Side-chain replacements in a minibinder against eosinophil cationic protein

The target is human eosinophil cationic protein, a strongly basic ribonuclease stored in eosinophil granules. The site consists of two helices near its amino terminus and the surrounding loops, and combines nonpolar patches with polar and charged side chains.

Target sequence: RPPQFTRAQWFAIQHISLNPPRCTIAMRAINNYRWRCKNQNTFLRTTFANVVNVCGNQSIRCPHNRTLNNCHRSRFRVPLLHCDLINPGAQNISNCTYADRPGRRFYVVACDNRDPRDSPRYPVVPVHLDTTI

Starting binder, 93 residues: MSSEEVSELFKKVKEAMSPEKALAFLTLVKMHAEDAVDEKGMKDAMKPIIAVLKKFKGDVKSKEAYEELKKALVERENDIEFLKAFYKFVLSQ

Modelled complex:
């Protein structure tokens, strides 16, 4: 996570896009802050406020991080764009190329207390996208 | 400056960034604009939006467009009719 972004801001950059461009373009906003191409990523076609509401749902154990109990499942499927890296051996992050996999799925987010630099409107915010179902 | 003129200036600032930085910038501005559901929310959201703009200052190739947008947002941060129009525009992007 880039130090200039809070966990909630970095979550939003990685996972919130109502109308994402195709994955190769969309992933540049993430890979520009990385030393290598991210292998896969999901953009949820919803708003940050909607995901904050999911943080109010029943707490569950995180499916892909079983030591954590701060996960919450969406009540509805949302449109999403899942991006899979085609060229994992790319030497230059400007060359990362992705396959687009659109879908409609439930999502599971981990939520935590906001950073002091986050809006006080949302005391609990999404910080990690654990999985989609 | 009218809300339409500020909206065009916002687009100019976005276009003066690399596409990847513009995507990150727009995502964070929209995140705060979503809080703008009433008059208090509209006023409260403008401070973090200006902070996001400042965070991306080094990524905007046109310093003139950056300074013009920042000045316009600061001058209008308590103008409810302006804020309504601007947030509607931002959320449509």
């Amino acid at each position: 996570r880039p130090p200039q972004f809070t966990r909630a801001q970095w979550f939003a950059i990685q996972h919130i896009s109502l109308n994402p461009p195709r994955c190769t373009i969309a992933m540049r906003a993430i890979n520009n802050y990385r030393w290598r191409c991210k292998n896969q990523n999901t953009f949820l076609r919803t708003t940050f406020a909607n995901v904050v509401n999911v943080c109010g749902n029943q707490s569950i154990r995180c499916p892909h991080n079983r030591t954590l109990n701060n996960c919450h499942r969406s009540r509805f499927r949302v449109p999403l764009l899942h991006c899979d890296l085609i060229n994992p051996g790319a030497q230059n992050i400007s060359n990362c190329t992705y396959a687009d996999r659109p879908g409609r799925r439930f999502y599971v987010v981990a939520c935590d207390n906001r950073d002091p630099r986050d809006s006080p409107r949302y005391p609990v915010v999404p910080v990690h996208l654990d999985t989609t179902i | 400056m009218s809300s339409e003129e500020v909206s065009e200036l916002f687009k100019k600032v976005k276009e003066a960034m690399s596409p990847e930085k513009a995507l990150a910038f727009l995502t964070l501005v929209k995140m705060h604009a979503e809080d703008a559901v009433d008059e208090k929310g509209m006023k409260d959201a403008m401070k973090p939006i200006i902070a996001v703009l400042k965070k991306f200052k080094g990524d905007v190739k046109s310093k003139e467009a950056y300074e013009e947008l920042k000045k316009a947002l600061v001058e209008r941060e308590n103008d409810i009719e302006f804020l309504k129009a601007f947030y509607k525009f931002v959320l449509s992007q």

All structures are computed, and each reported effect reflects a model's assessment of the interface rather than a measurement.

The starting binder lays its second helix across the site, from Glu20 beside target Arg28 and Asn32 to Asp35 beside target Arg121 and Tyr122. Its third helix reaches target Gln4 and Phe5. Each variant is made from, and compared with, the best design so far, called the parent. Replacements always refer to the binder.

The first variant combines Thr27Leu, Glu34Asp and Val37Ala. In the parent, Thr27 rests on target Ala12, Glu34 lies against target Thr47 and hydrogen-bonds to the Phe48 backbone, and Val37 grazes target Arg121. Computed binding goes down sharply, and the binder cannot be placed with confidence. The shorter aspartate may fall short of the target backbone, but the three effects cannot be separated.

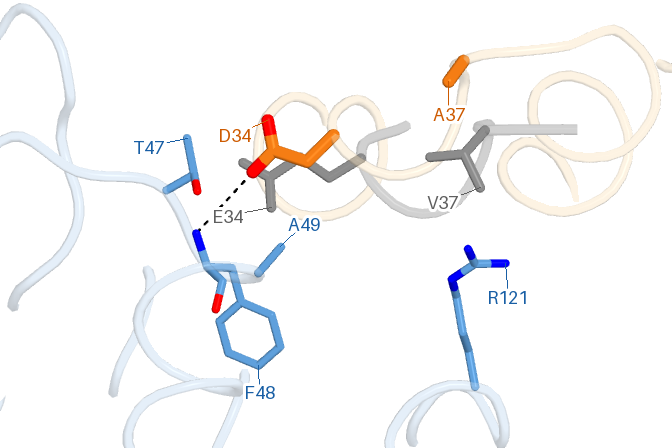
Glu34Asp and Val37Ala near target Thr47, Phe48, Ala49 and Arg121, with old side chains gray, new ones orange and target residues blue. These views use one predicted model apiece and draw its polar contacts as dashes; only those that persist from model to model count as bonds in the text.

The next variant carries Thr27Ile, Leu28Thr and Glu34Asn. Besides the contacts of positions 27 and 34, this involves the packing of Leu28 against target Phe5, Gln9 and Ile13. The set is predicted to impair binding severely, and no reliable complex emerges. A small polar threonine plausibly covers that largely nonpolar patch poorly, although either other replacement could contribute.

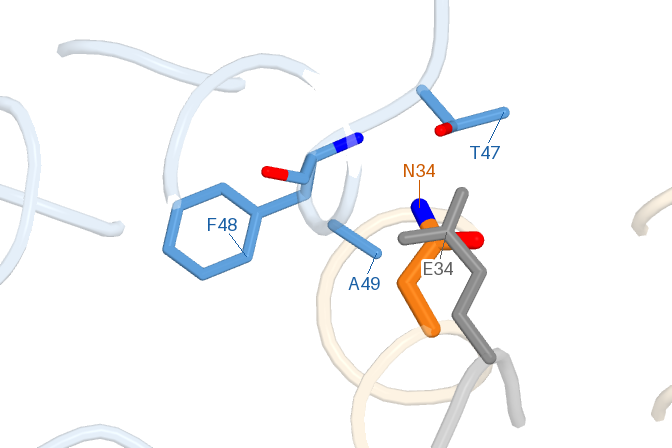
Glu34Asn beside target Thr47, Phe48 and Ala49.

Thr27Tyr alone changes the residue that rests on target Ala12. It is expected to hurt greatly, and the binder's position becomes uncertain. An alanine lets a neighboring helix approach closely, so there is probably too little room for a rigid aromatic ring.

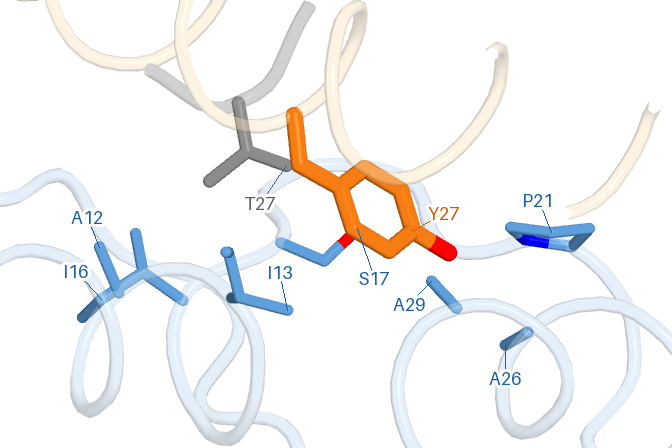
Thr27Tyr among target residues including Ala12, Ile13, Ile16 and Ala29.

Thr27Ile is then paired with Glu34Phe, altering the residues that meet target Ala12 and target Thr47 and Phe48, respectively. Computed binding goes down. Ile27 shifts to target Ile13, while Phe34 lies against target Leu18 and Thr47 without the backbone hydrogen bond. Elsewhere, binder Ala24 leaves target Ile13, and binder Asp35 loses its salt bridge to target Arg121. The added nonpolar bulk appears to seat the helix differently and less well.

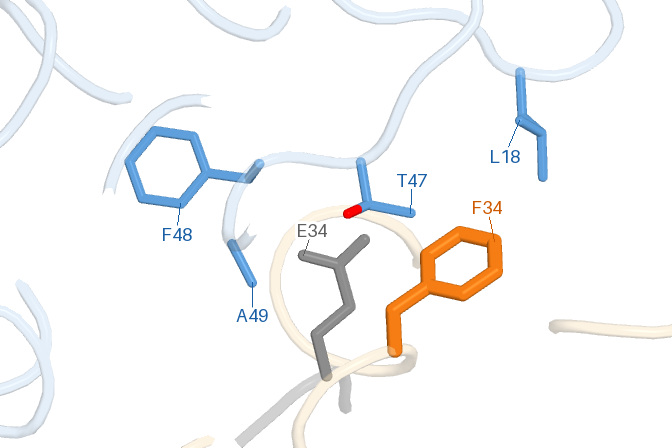
Glu34Phe with target Leu18, Thr47, Phe48 and Ala49.

Leu28Trp enlarges the side chain facing target Phe5, Gln9 and Ile13. It is predicted to impair binding strongly, so the starting design remains the parent. The model finds no trustworthy arrangement, suggesting that the space occupied by leucine cannot take an indole ring.

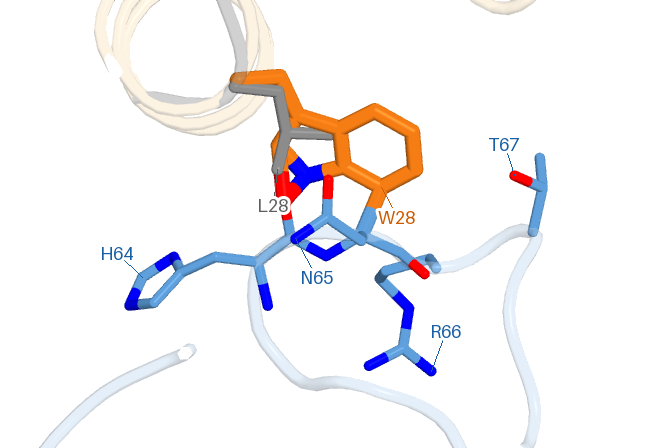
Leu28Trp, with the old binder laid onto the new pose, near target His64, Asn65, Arg66 and Thr67.

Pro48Lys and Lys55Val both lie in the third helix. Pro48 has no consistent target contact, whereas Lys55 hydrogen-bonds to the backbone of target Gln4 and leans on Phe5. Computed binding goes up substantially, and this variant becomes the parent. Lys48 reaches target Ser119, and Val55 sits against target Gln4 and Phe5 without the hydrogen bond. Removing proline may regularize the helix, and valine may suit the aromatic ring better than lysine does, but neither replacement is tested alone.

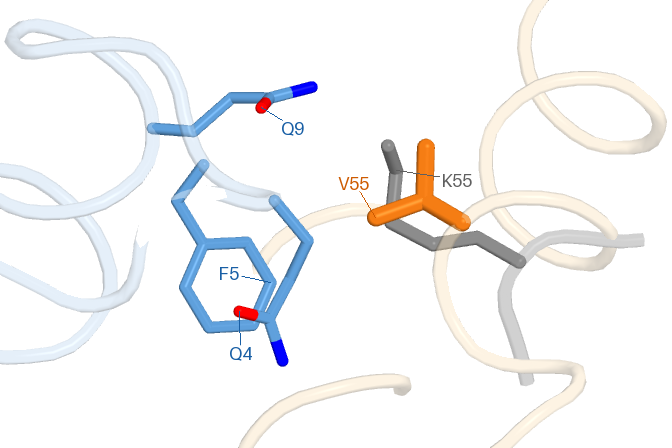
Lys55Val beside target Gln4, Phe5 and Gln9.

Ala24Asn puts an amide where a methyl group touches target Ile13. It is expected to help and is carried forward. Asn24 retains that contact, adds one with target Ala29 and hydrogen-bonds to the Ala29 backbone, while binder Lys21 gains a hydrogen bond to target Tyr33. Asparagine seems long enough to reach the main chain without pushing the helices apart.

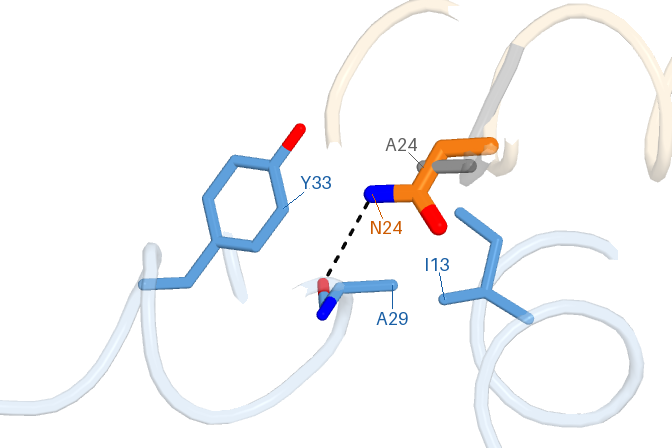
Ala24Asn with target Ile13, Ala29 and Tyr33.

Lys21Phe, Val55Ser and Phe56Tyr come together. Lys21 hydrogen-bonds to target Tyr33, Val55 touches target Gln4 and Phe5, and Phe56 also meets target Phe5. Computed binding drops steeply, leaving no dependable model of the complex. Placing hydroxyl groups around target Phe5 and giving up the lysine's hydrogen bond are both possible causes.

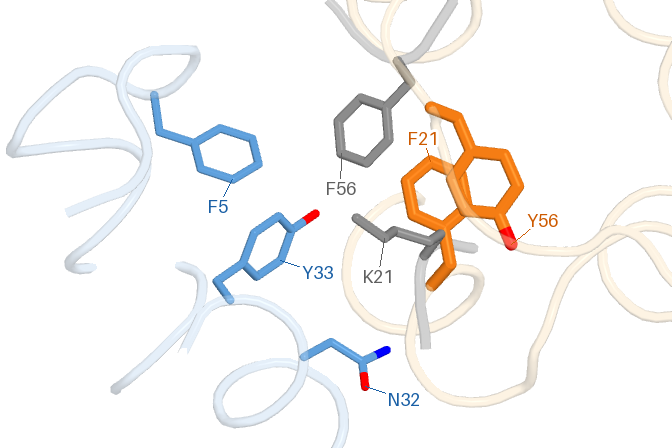
Lys21Phe and Phe56Tyr with target Phe5, Asn32 and Tyr33.

Another variant joins Met31Ile with Asp35Glu. Met31 contacts target Phe48, and Asp35 forms a salt bridge with target Arg121 and a hydrogen bond with Tyr122. Predicted binding is about the same, and the parent is retained. Ile31 still meets target Phe48, while Glu35 stays against target Arg121 and Tyr122 but hydrogen-bonds to Ser119. The packing is largely preserved, and the polar contacts gained and lost may balance.

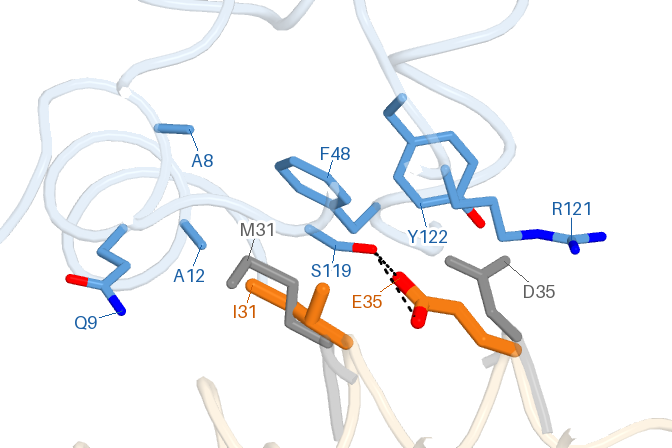
Met31Ile and Asp35Glu near target residues including Phe48, Ser119, Arg121 and Tyr122.

Thr27Met, His32Glu and Lys48Arg follow. Thr27 sits on target Ala12, His32 brushes target Gln9, and Lys48 now only skims target Asp118, Ser119 and Pro120. The combination is predicted to improve binding, and all three replacements enter the parent. Met27 spans target Ala12 and Ile16, Arg48 rests on target Ser119, and Glu32 lightly touches the same serine. Flexible methionine may fit where tyrosine does not, and glutamate may complement the basic target, but their individual shares are unresolved.

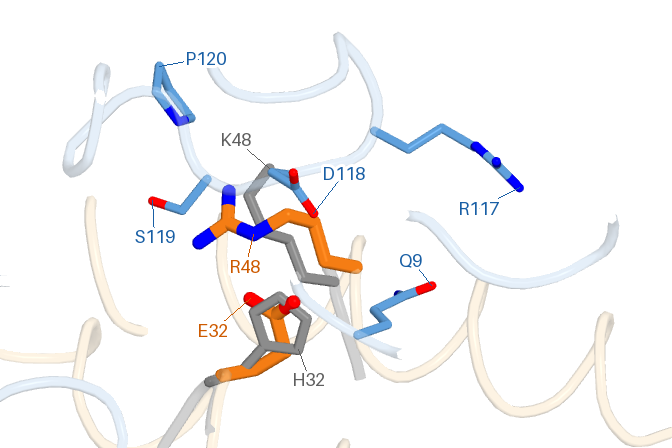
Lys48Arg and His32Glu with target Gln9, Arg117, Asp118, Ser119 and Pro120.

Met31Tyr replaces a side chain that now lies among target Ala8, Gln9 and Phe48. It is expected to hurt badly. The binder has no well-defined placement, probably because the broad, hydroxyl-tipped ring cannot follow the contour that methionine fills.

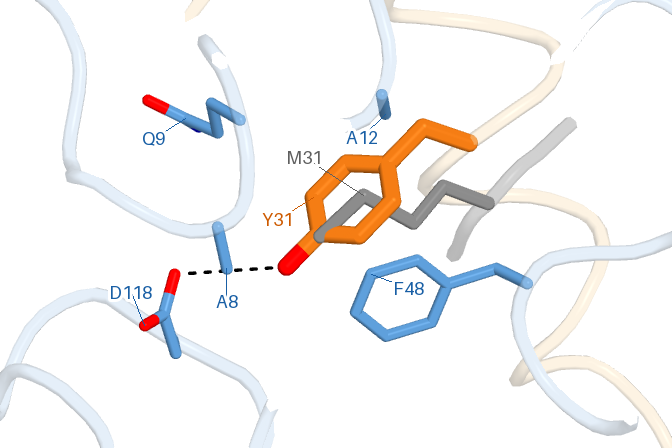
Met31Tyr with target Ala8, Gln9, Ala12, Phe48 and Asp118.

Lys21Gln removes the charge from a residue that, in this parent, only grazes target Asn32 and Tyr33. Computed binding goes down. Gln21 makes no persistent contact, binder Met31 loses target Ala8, and binder Glu34 loses its packing against target Ala49. Lysine's reach may help steady this end of the helix, although such light contacts explain the result poorly.

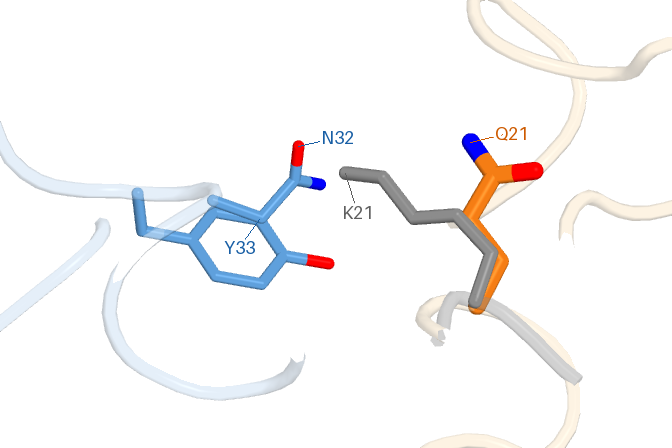
Lys21Gln beside target Asn32 and Tyr33.

Met31Phe presents a purely nonpolar ring to the methionine's neighbors, target Ala8, Gln9 and Phe48. It is predicted to impair binding severely, with no confidently modelled complex. Since phenylalanine and tyrosine behave alike, and isoleucine is tolerated in an earlier pair, ring size and rigidity are likelier causes than the hydroxyl.

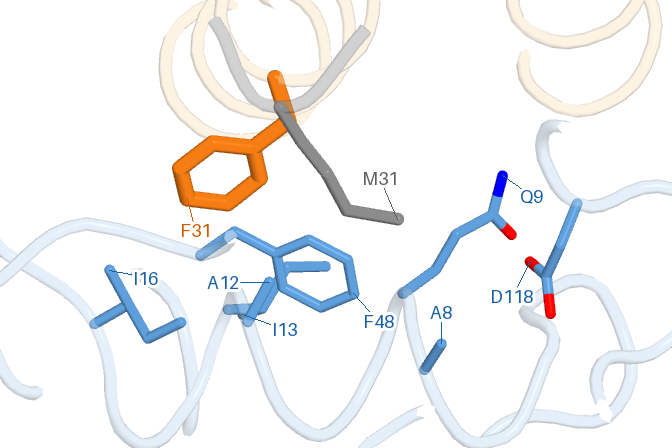
Met31Phe among target residues including Ala8, Gln9, Ala12 and Phe48.

Asn24Ala restores the starting residue where asparagine touches target Ile13 and Ala29 and hydrogen-bonds to the latter's backbone. Computed binding goes far down. Ala24 makes only glancing contacts, and binder Met27 slips from target Ala12 and Ile16 to Ile13. The loss is larger than the earlier gain, suggesting that the asparagine now also helps position the methionine.

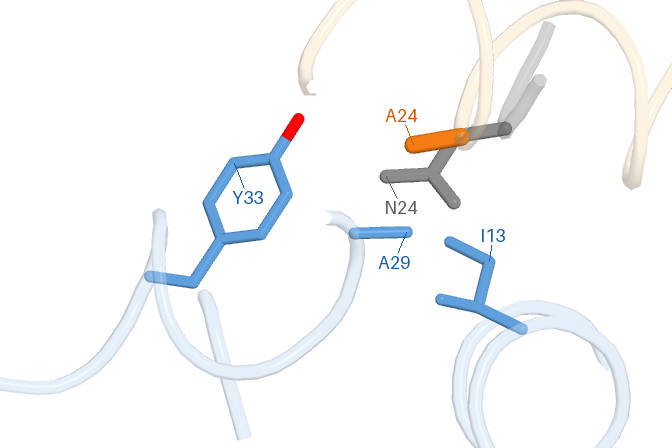
Asn24Ala with target Ile13, Ala29 and Tyr33.

Ser18Gly, Met27Thr and Glu68Arg are combined. Met27 covers target Ala12 and Ile16, while Ser18 in a loop and Glu68 in the fourth helix have no regular target partner. Predicted binding is essentially unchanged, and the parent stays. Thr27 keeps only target Ala12, while binder Asp35 and Asp59 gain hydrogen bonds to target Tyr122 and Tyr33, respectively. Methionine therefore seems dispensable, unless the other replacements compensate for it.

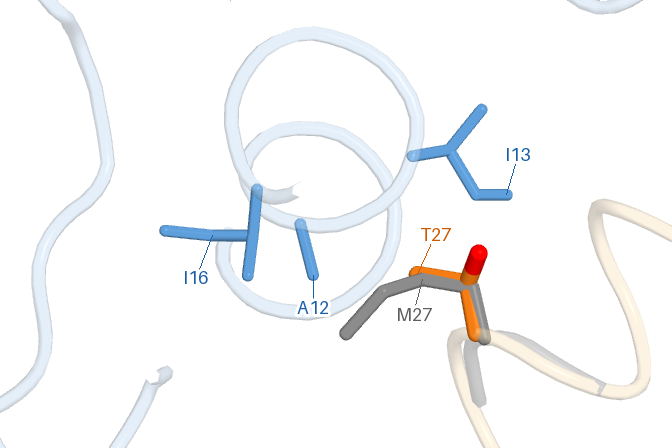
Met27Thr beside target Ala12, Ile13 and Ile16.

Asp35Ala removes a carboxylate that forms a salt bridge with target Arg121 and a hydrogen bond with target Ser119. It is expected to help slightly and is kept. Ala35 nestles against target Arg121 and Tyr122, and binder Arg48 now hydrogen-bonds to target Ser119. The aspartate's polar contacts may scarcely repay the cost of shedding its water, so that a small nonpolar group serves at least as well.

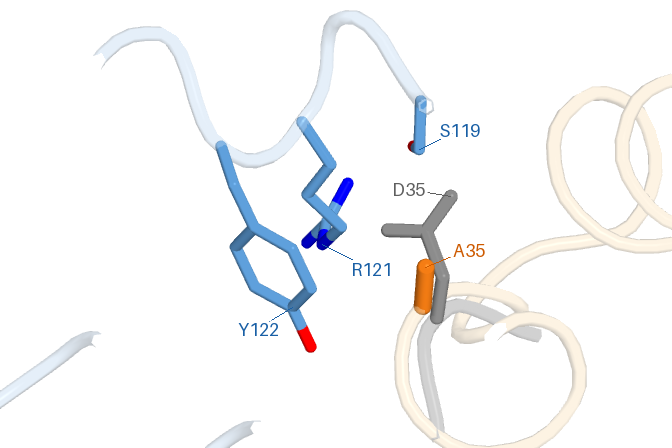
Asp35Ala with target Ser119, Arg121 and Tyr122.

This last variant is the best design overall, and its computed binding is far above that of the start. It carries Ala24Asn, Thr27Met, His32Glu, Asp35Ala, Pro48Arg and Lys55Val.

Final sequence: MSSEEVSELFKKVKEAMSPEKALNFLMLVKMEAEAAVDEKGMKDAMKRIIAVLKVFKGDVKSKEAYEELKKALVERENDIEFLKAFYKFVLSQ

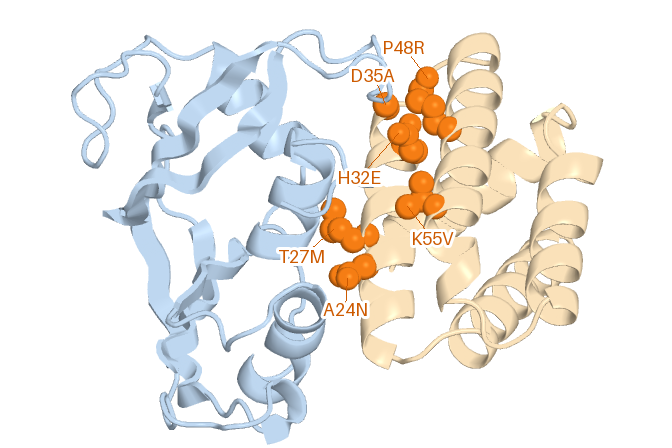
The whole final complex, with the target pale blue, the binder pale orange and side chains that differ from the start as orange spheres.

Against this target, the predictions favor a closely seated helix with moderately sized, nonaromatic side chains at its center. These are leucine at binder position 28 against target Phe5, Gln9 and Ile13, methionine or possibly isoleucine at 31 against target Phe48, and methionine or threonine at 27 over target Ala12. The best-supported polar choice is asparagine at 24, which hydrogen-bonds to the backbone of target Ala29. Toward the ends of the helix, lysine is preferred at 21 near target Tyr33, and alanine suffices at 35, where a salt bridge to target Arg121 appears unnecessary. Glutamate at 34 hydrogen-bonds to the target backbone and seems worth keeping, although it is replaced only in combinations.

On the third helix, the predictions favor lysine or arginine at 48 near target Ser119, together with valine at 55 and phenylalanine at 56 around target Gln4 and Phe5, again on evidence from combined replacements. The clearest things to avoid are aromatic rings at binder positions 27, 28 and 31 and the loss of asparagine at 24.